Varying a nanobody against a cyanobacterial DUF1997 protein

The target is a DUF1997 domain-containing protein from Cyanobacteriota.

Target sequence: MQSSSSNPYSQPSMMGAPSAVKSSESMASLSDSSQPEAVLFEGRYAGQMEMSADRETVAQYLDVHQEWFRRCAEPMQVEAIGTNGYALLIGHFGALGHEVEPKVGLLLLPQQQGVYRIETIAIPDYTPPGYDVDFRASLELNQDSNDSEAVLTHVDWELHLTVGIQLPRFIHALPKSLVKASGDRLLNQIVRQVSKRLTRKVQEDFHQVQNLPLPASYDRHRFWTGWNRDDEA

Starting nanobody (the binder), numbered sequentially: QVQLQESGGGLVQAGGSLRLSCAASAANQSFLVMGWYRQAPGKERAAAAAAFSDGGIIAADSVKGRFTISRDNAKNTVYLQMNSLKPEDTAVYYCAALSLLLLSEVYWGQGTQVTVSS

Predicted structure:
Amino acid sequence: MQSSSSNPYSQPSMMGAPSAVKSSESMASLSDSSQPEAVLFEGRYAGQMEMSADRETVAQYLDVHQEWFRRCAEPMQVEAIGTNGYALLIGHFGALGHEVEPKVGLLLLPQQQGVYRIETIAIPDYTPPGYDVDFRASLELNQDSNDSEAVLTHVDWELHLTVGIQLPRFIHALPKSLVKASGDRLLNQIVRQVSKRLTRKVQEDFHQVQNLPLPASYDRHRFWTGWNRDDEA
Amino acid sequence: QVQLQESGGGLVQAGGSLRLSCAASAANQSFLVMGWYRQAPGKERAAAAAAFSDGGIIAADSVKGRFTISRDNAKNTVYLQMNSLKPEDTAVYYCAALSLLLLSEVYWGQGTQVTVSS
Repeated sequence: MQSSSSNPYSQPSMMGAPSAVKSSESMASLSDSSQPEAVLFEGRYAGQMEMSADRETVAQYLDVHQEWFRRCAEPMQVEAIGTNGYALLIGHFGALGHEVEPKVGLLLLPQQQGVYRIETIAIPDYTPPGYDVDFRASLELNQDSNDSEAVLTHVDWELHLTVGIQLPRFIHALPKSLVKASGDRLLNQIVRQVSKRLTRKVQEDFHQVQNLPLPASYDRHRFWTGWNRDDEA
Repeated sequence: QVQLQESGGGLVQAGGSLRLSCAASAANQSFLVMGWYRQAPGKERAAAAAAFSDGGIIAADSVKGRFTISRDNAKNTVYLQMNSLKPEDTAVYYCAALSLLLLSEVYWGQGTQVTVSS
């Protein structure tokens, strides 16, 4: 399954506060059909991609996200929200008559002084069923020093993701701290895998569009061997 | 299209052993937790043991030391080794899995009977 959530790891607006500060921990329930409790999971990622071009050329490419965002988000379906927003369909999942199509809205803010920011926005006419996403990311362009013959620009980026999920009652018999810790680790593994894939896709797209050779740092072999050959478990 | 396939149940004498297995049929799914619940006659379904994606495990007090849960994330398969079985372990054992990416959908197996005779 190629689910590719967006690139959250920090910035800029306030993430969802732990509004359930006193969640009903330690209360065991024997009923199998009570109201699900929400749990907050957090993920972070920081990464870098190298572009074989000067800072201005990279910025011109990134500025026009309408030209690259949909291509780089494939196979996720993308629908425009105004000029700078996108609704991403994370996937379509169904089991035994239960169909779920999670979506997330992202706003790609115009850059300010070489810093690009992405945040969550509401999707018109859509209410997320049982989840709440707060995604923030920033990208910063840094050109290498003059010691090198090759012109390289580093795109340093980071993201922070908070996902609130209403978990089924049957999970309430499990320790909440273990659920939270394990969920955070799983989310971080997913975010890392998705973020590495998106980094590679943007890097490949930039160099193809600019007709430039890929930099030596590119790891084509690792990506080609597939989704299931990543650094996490 | 997630389906859980359970195997390994059956009839066993008290003090004996059984090993249950449960494989999820969906490739590339990441499950936060996979585990076993059991429902004895006339009782409500209760958690027996669970294994988390990061290696965390937990077991109910009634089975600690006798049941060992293990998990193969690459195969989306969970195993329950049941040793020193007692008649009170007689129950239908259900595999359960929770997927984080499918917005906490819980998937259940159809259940496998374990009967421990004295």

All structures here are computed, and every verdict on binding is a prediction drawn from them, not a measurement.

1. Q: The binder's L103, in CDR3, rests against target P102 and Y131. What does L103E do? A: The variant is predicted to bind worse than its parent, the starting design. It has no reliable modelled pose, but a charge is probably a poor partner for these proline and tyrosine rings.

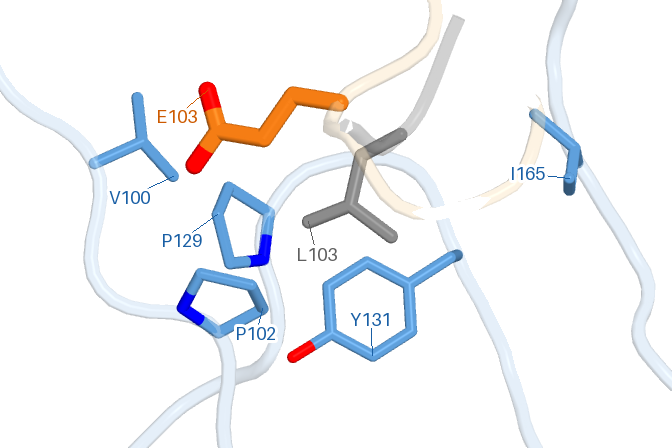
L103E near target P102 and Y131, with the old side chain gray, the new one orange and target residues blue. Only one of the repeated predictions is pictured each time, with dashes for its possible hydrogen bonds; some don't hold up in repeat predictions, and the text doesn't count them.

2. Q: How does the opposite charge, L103K, fare at the same spot? A: Predicted binding is worse, again without a dependable pose. Since both charges lose, the site seems to prefer a nonpolar side chain.

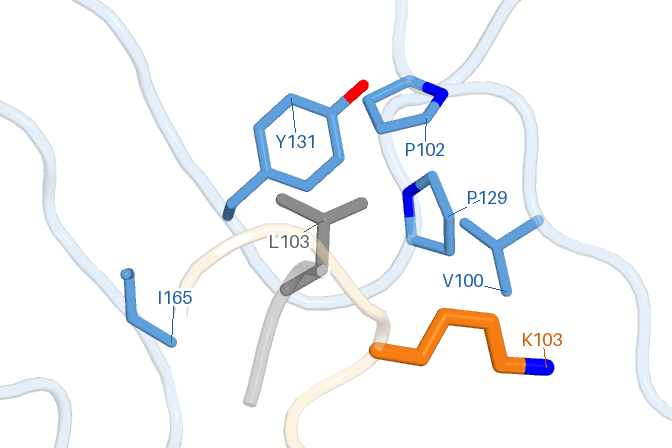
L103K with target V100, P102 and Y131.

3. Q: In CDR2, the binder's S53 only grazes target S182 and L186. What comes of S53M? A: It is predicted to bind worse, and its placement is uncertain. Methionine may be too long for the space beside this target helix.

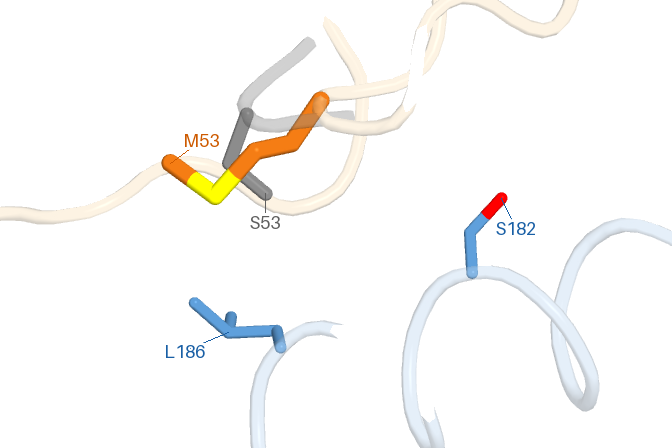
S53M with target S182 and L186.

4. Q: What if L103V puts a shorter hydrophobe beside target P102 and Y131? A: This variant is predicted to bind better and becomes the parent. The binder shifts, its V103 meets target F93, V100 and Y131, and its L101 gains target F93. Valine probably lets the loop settle differently while keeping the patch nonpolar.

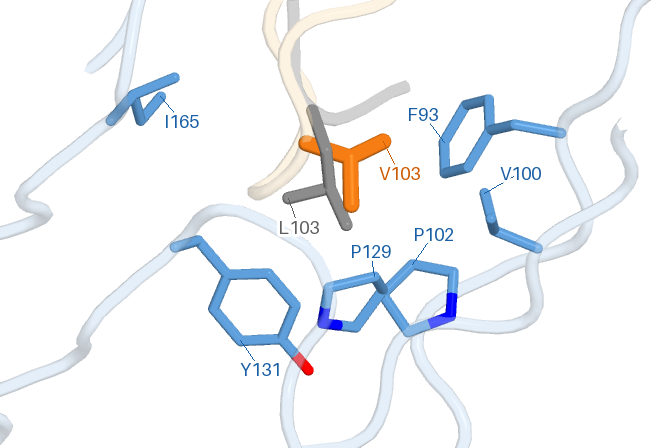
L103V with target F93, V100, P102 and Y131.

5. Q: Binder S30 brushes target L186, F52 covers target L174, L178, V179 and S182, L101 meets target F93 and I190, and S104 skims target I165 through P168. What does S30L/F52G/L101Y/S104T do? A: Predicted binding is about the same, so the parent stays. Binder L30 reaches target I190, Y101 keeps leucine's partners, and G52 gives up most of the ring's contact. In the shifted pose, binder S53 gains hydrogen bonds to target S182 and R185, while binder D54 loses its salt bridge to R185. Gains and losses may cancel.

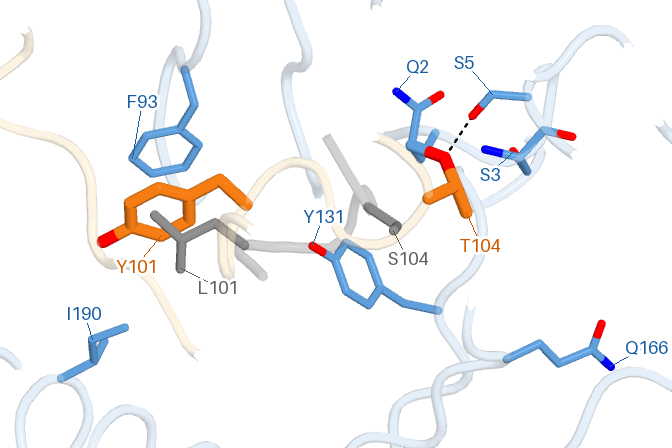
S104T and L101Y with target F93, Q166 and I190, the old binder laid onto the new pose.

6. Q: Binder S104 lightly touches target I165, Q166, L167 and P168. How does S104D do? A: It is predicted to bind much worse, with no trustworthy pose. This largely nonpolar stretch offers no positive partner for aspartate, which may explain the loss.

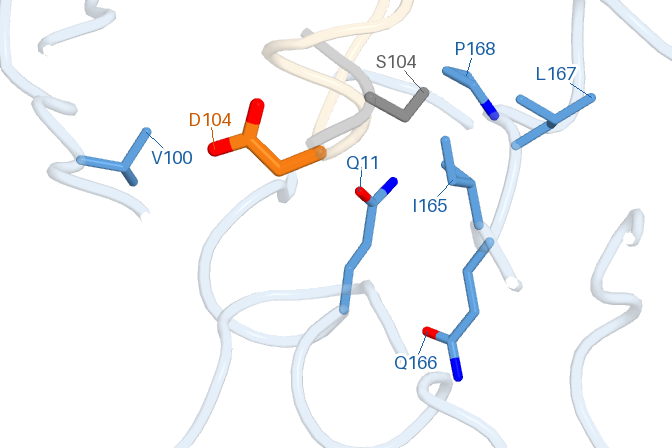
S104D laid onto the parent's pose, with target I165, Q166, L167 and P168.

7. Q: The binder's CDR3 residue V106 lies against target P168 and F170. What follows from V106E? A: The prediction is better binding, and this becomes the parent. E106 keeps both partners, and a shift brings binder L98 onto target F170. Glutamate's methylene groups may preserve the packing while its charge reaches water.

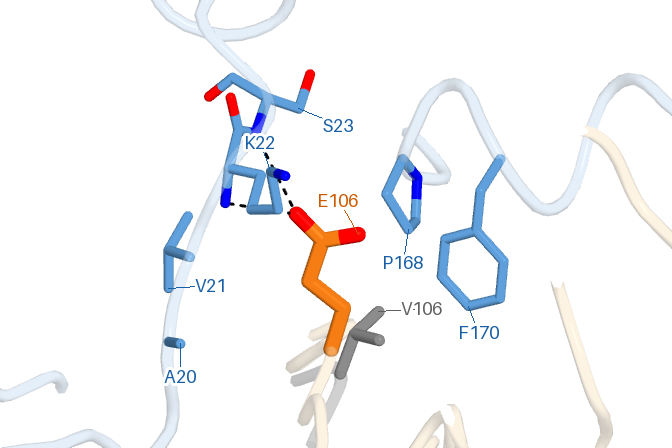
V106E with target P168 and F170.

8. Q: Next door, binder E105 leans on target F93. What is the effect of E105F? A: Predicted binding is far worse. In a shifted pose, the new ring sits against target H98, V100 and P129 instead. Leaving F93 may be costly, though the contacts alone do not explain so large a drop.

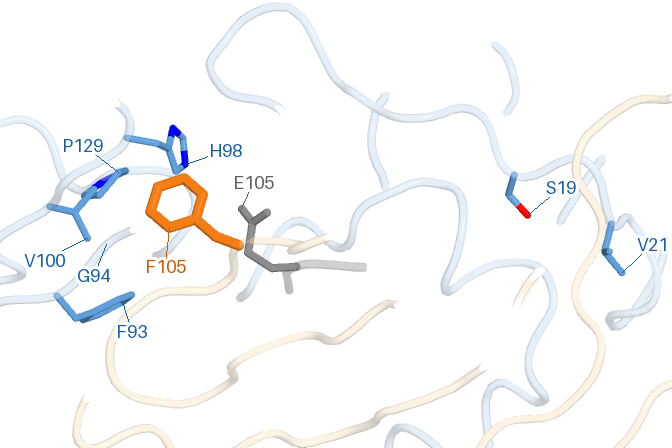
E105F with target F93, H98, V100 and P129.

9. Q: Binder Q29 and S30 graze target F93 and L186 respectively, F52 covers target L174, L178, V179 and S182, and S104 hydrogen-bonds to the target's Q166 backbone. How does Q29W/S30L/F52R/S104T fare? A: It is predicted to bind much worse and cannot be placed reliably. Arginine on the greasy patch beneath F52 is a plausible culprit, but no change is isolated.

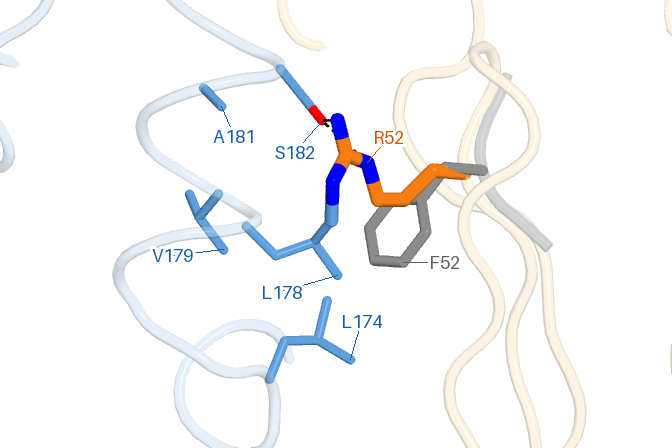
F52R with target L174, L178, V179 and S182.

10. Q: What does F52L alone do on that patch of target L174, L178, V179 and S182? A: Predicted binding is essentially unchanged, and the parent is kept. Leucine holds target L178 and S182, while a shift lets binder I58 cover target L174. The ring appears dispensable, perhaps because a neighbor takes up the slack.

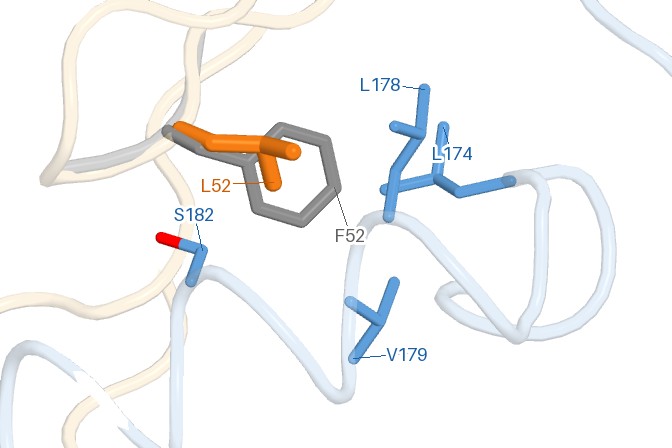
F52L with target L174, L178, V179 and S182, the old binder laid onto the new pose.

11. Q: Binder E106 contacts target P168 and F170. What happens with E106D, one methylene shorter? A: The variant is predicted to bind far worse. D106 keeps both partners, but the pose moves, and binder L102 trades target I90 and Y131 for F93. Aspartate may hold its charge too near a nonpolar surface, a problem both valine and the longer glutamate would avoid.

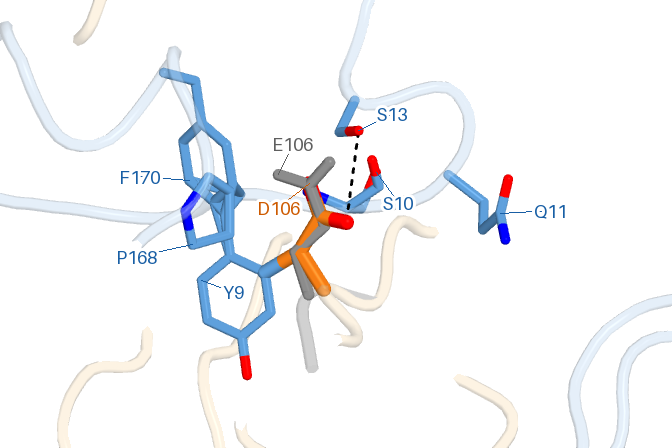
E106D with target P168 and F170, the old binder laid onto the new pose.

12. Q: And E105D, the same shortening where the binder meets target F93? A: Much worse binding is predicted, with no clear pose. As phenylalanine also loses here, the site may need glutamate's combination of reach and polarity.

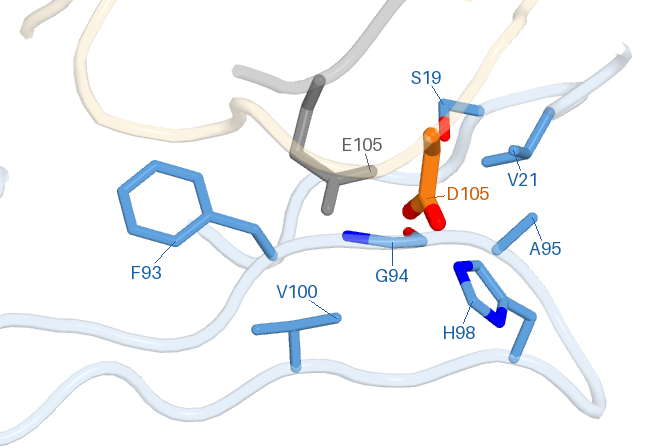
E105D laid onto the parent's pose, with target F93, G94 and A95.

13. Q: Binder L101 sits against target F93. How does its isomer do in L101I? A: It is predicted to bind far worse, and no convincing pose emerges. Isoleucine branches next to the backbone, unlike leucine or the tyrosine of variant 5, and that may strain the loop.

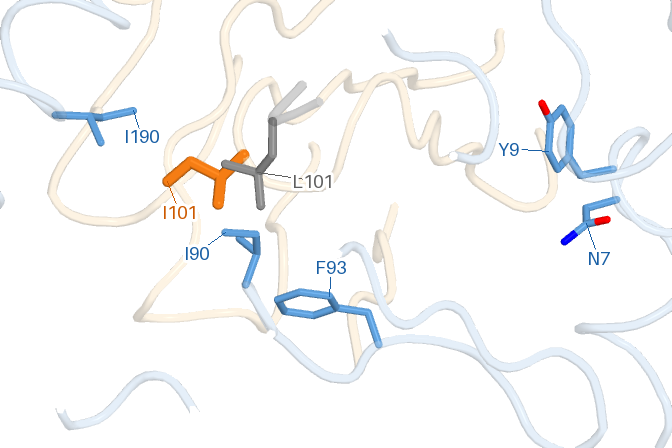
L101I with target I90, F93 and I190.

14. Q: Binder Q29 brushes target F93, F52 covers the target's L174 patch, L98 meets target P168, F170 and I171, and L102 nestles among target I90, P102, V104, Y131, V133 and V163. What does Q29Y/F52V/L98E/L102H do? A: Predicted binding is much worse, and the pose is unresolved. Putting polar groups in place of two well-packed leucines is a likely cause, although the blame cannot be assigned to any one change.

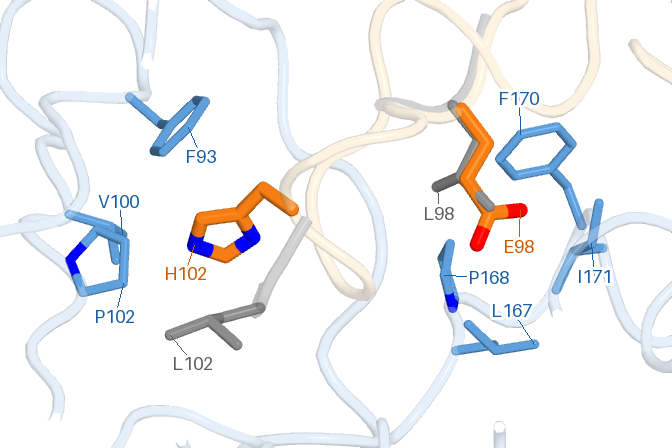
L102H and L98E laid onto the parent's pose, with target F93, P102, P168, F170 and I171.

15. Q: What does L102Y alone do in that pocket, between target I90, Y131 and their neighbors? A: This too is predicted to bind far worse, with no dependable pose. The pocket probably suits leucine's size and lacks room for a rigid ring with a polar tip.

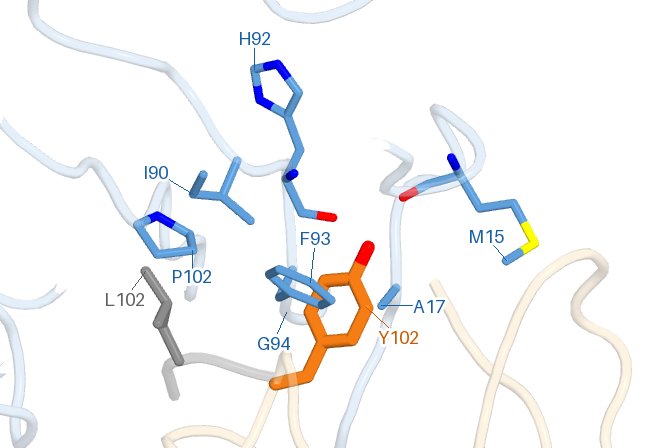
L102Y laid onto the parent's pose, with target I90, F93 and P102.

16. Q: In CDR3, binder S99 makes only glancing contact with target F93. How does S99R fare? A: It is predicted to bind better and takes over as parent. The pose shifts and arginine lies against F93. Its long chain and flat, charged end may suit the aromatic ring.

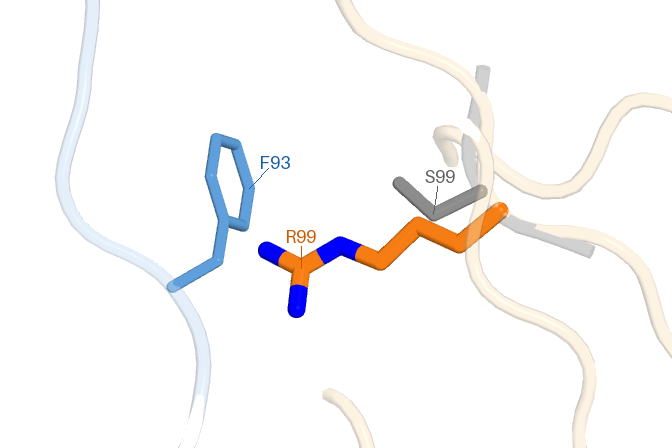
S99R with target F93.

17. Q: Binder S30 grazes target L186, G56 has no steady contact, I58 touches target P175 and L178, and L101 meets target I90 and F93. What comes of S30I/G56R/I58S/L101F? A: Better binding is predicted, and all four changes are kept. Binder I30 settles on target L186, F101 adds target I190, and S58 retains P175. Binder R56 reaches target A181, though it sits near the like charge of target R185. Extra nonpolar contact probably helps, but no single change can take the credit.

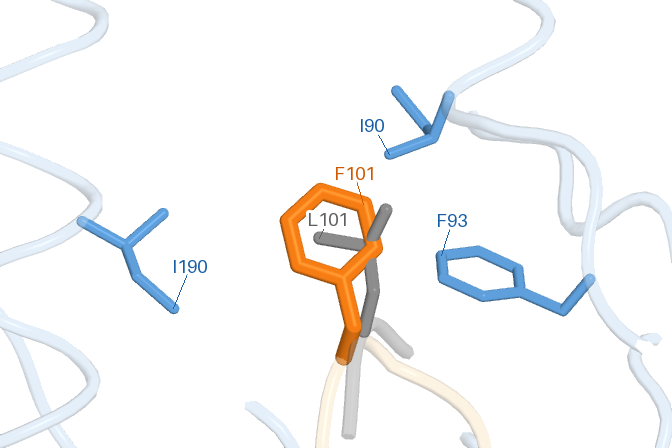
L101F with target I90, F93 and I190.

The best design is variant 17, which carries S30I/G56R/I58S/S99R/L101F/L103V/V106E. It has a confidently modelled interface and is predicted to bind far better than the starting nanobody.

Final sequence: QVQLQESGGGLVQAGGSLRLSCAASAANQIFLVMGWYRQAPGKERAAAAAAFSDGRISAADSVKGRFTISRDNAKNTVYLQMNSLKPEDTAVYYCAALRLFLVSEEYWGQGTQVTVSS

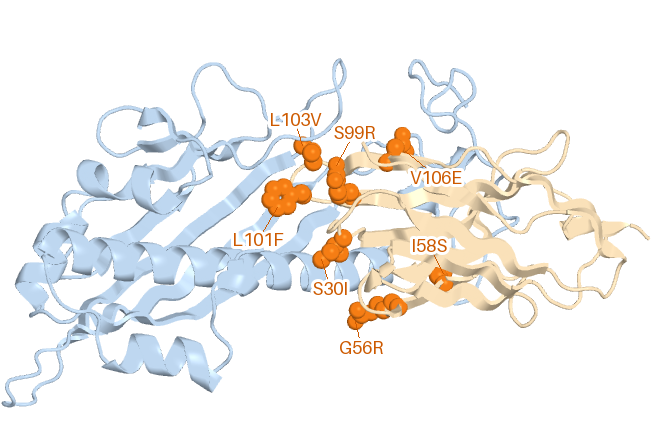
The final complex, with the target pale blue, the binder pale orange and the changed side chains as orange spheres.

What does this target want? The predictions favor a closely fitted, nonpolar CDR3 core. Binder L98 and L100 cover target P168, F170, I171, F41 and I165. Leucine or phenylalanine at binder position 101 meets target I90 and F93, leucine fills the pocket at 102, and a small valine suits 103. Around this core, the predictions favor serine at 104 and long charged side chains: arginine at 99 and glutamate at 105 and 106.

Outside CDR3, binder I30, L32 and a hydrophobe at 52, either phenylalanine or leucine, lie along the target's helical surface. Binder D54 hydrogen-bonds to target S182, and framework residues Y37 and W108 hold target F170, though these three were never varied.

The predictions disfavor charge at binder position 103, aspartate at 104 through 106, methionine at 53, isoleucine at 101, tyrosine at 102 and phenylalanine at 105. Even swaps that look conservative can cost a great deal of predicted binding when they alter a side chain's length or branching.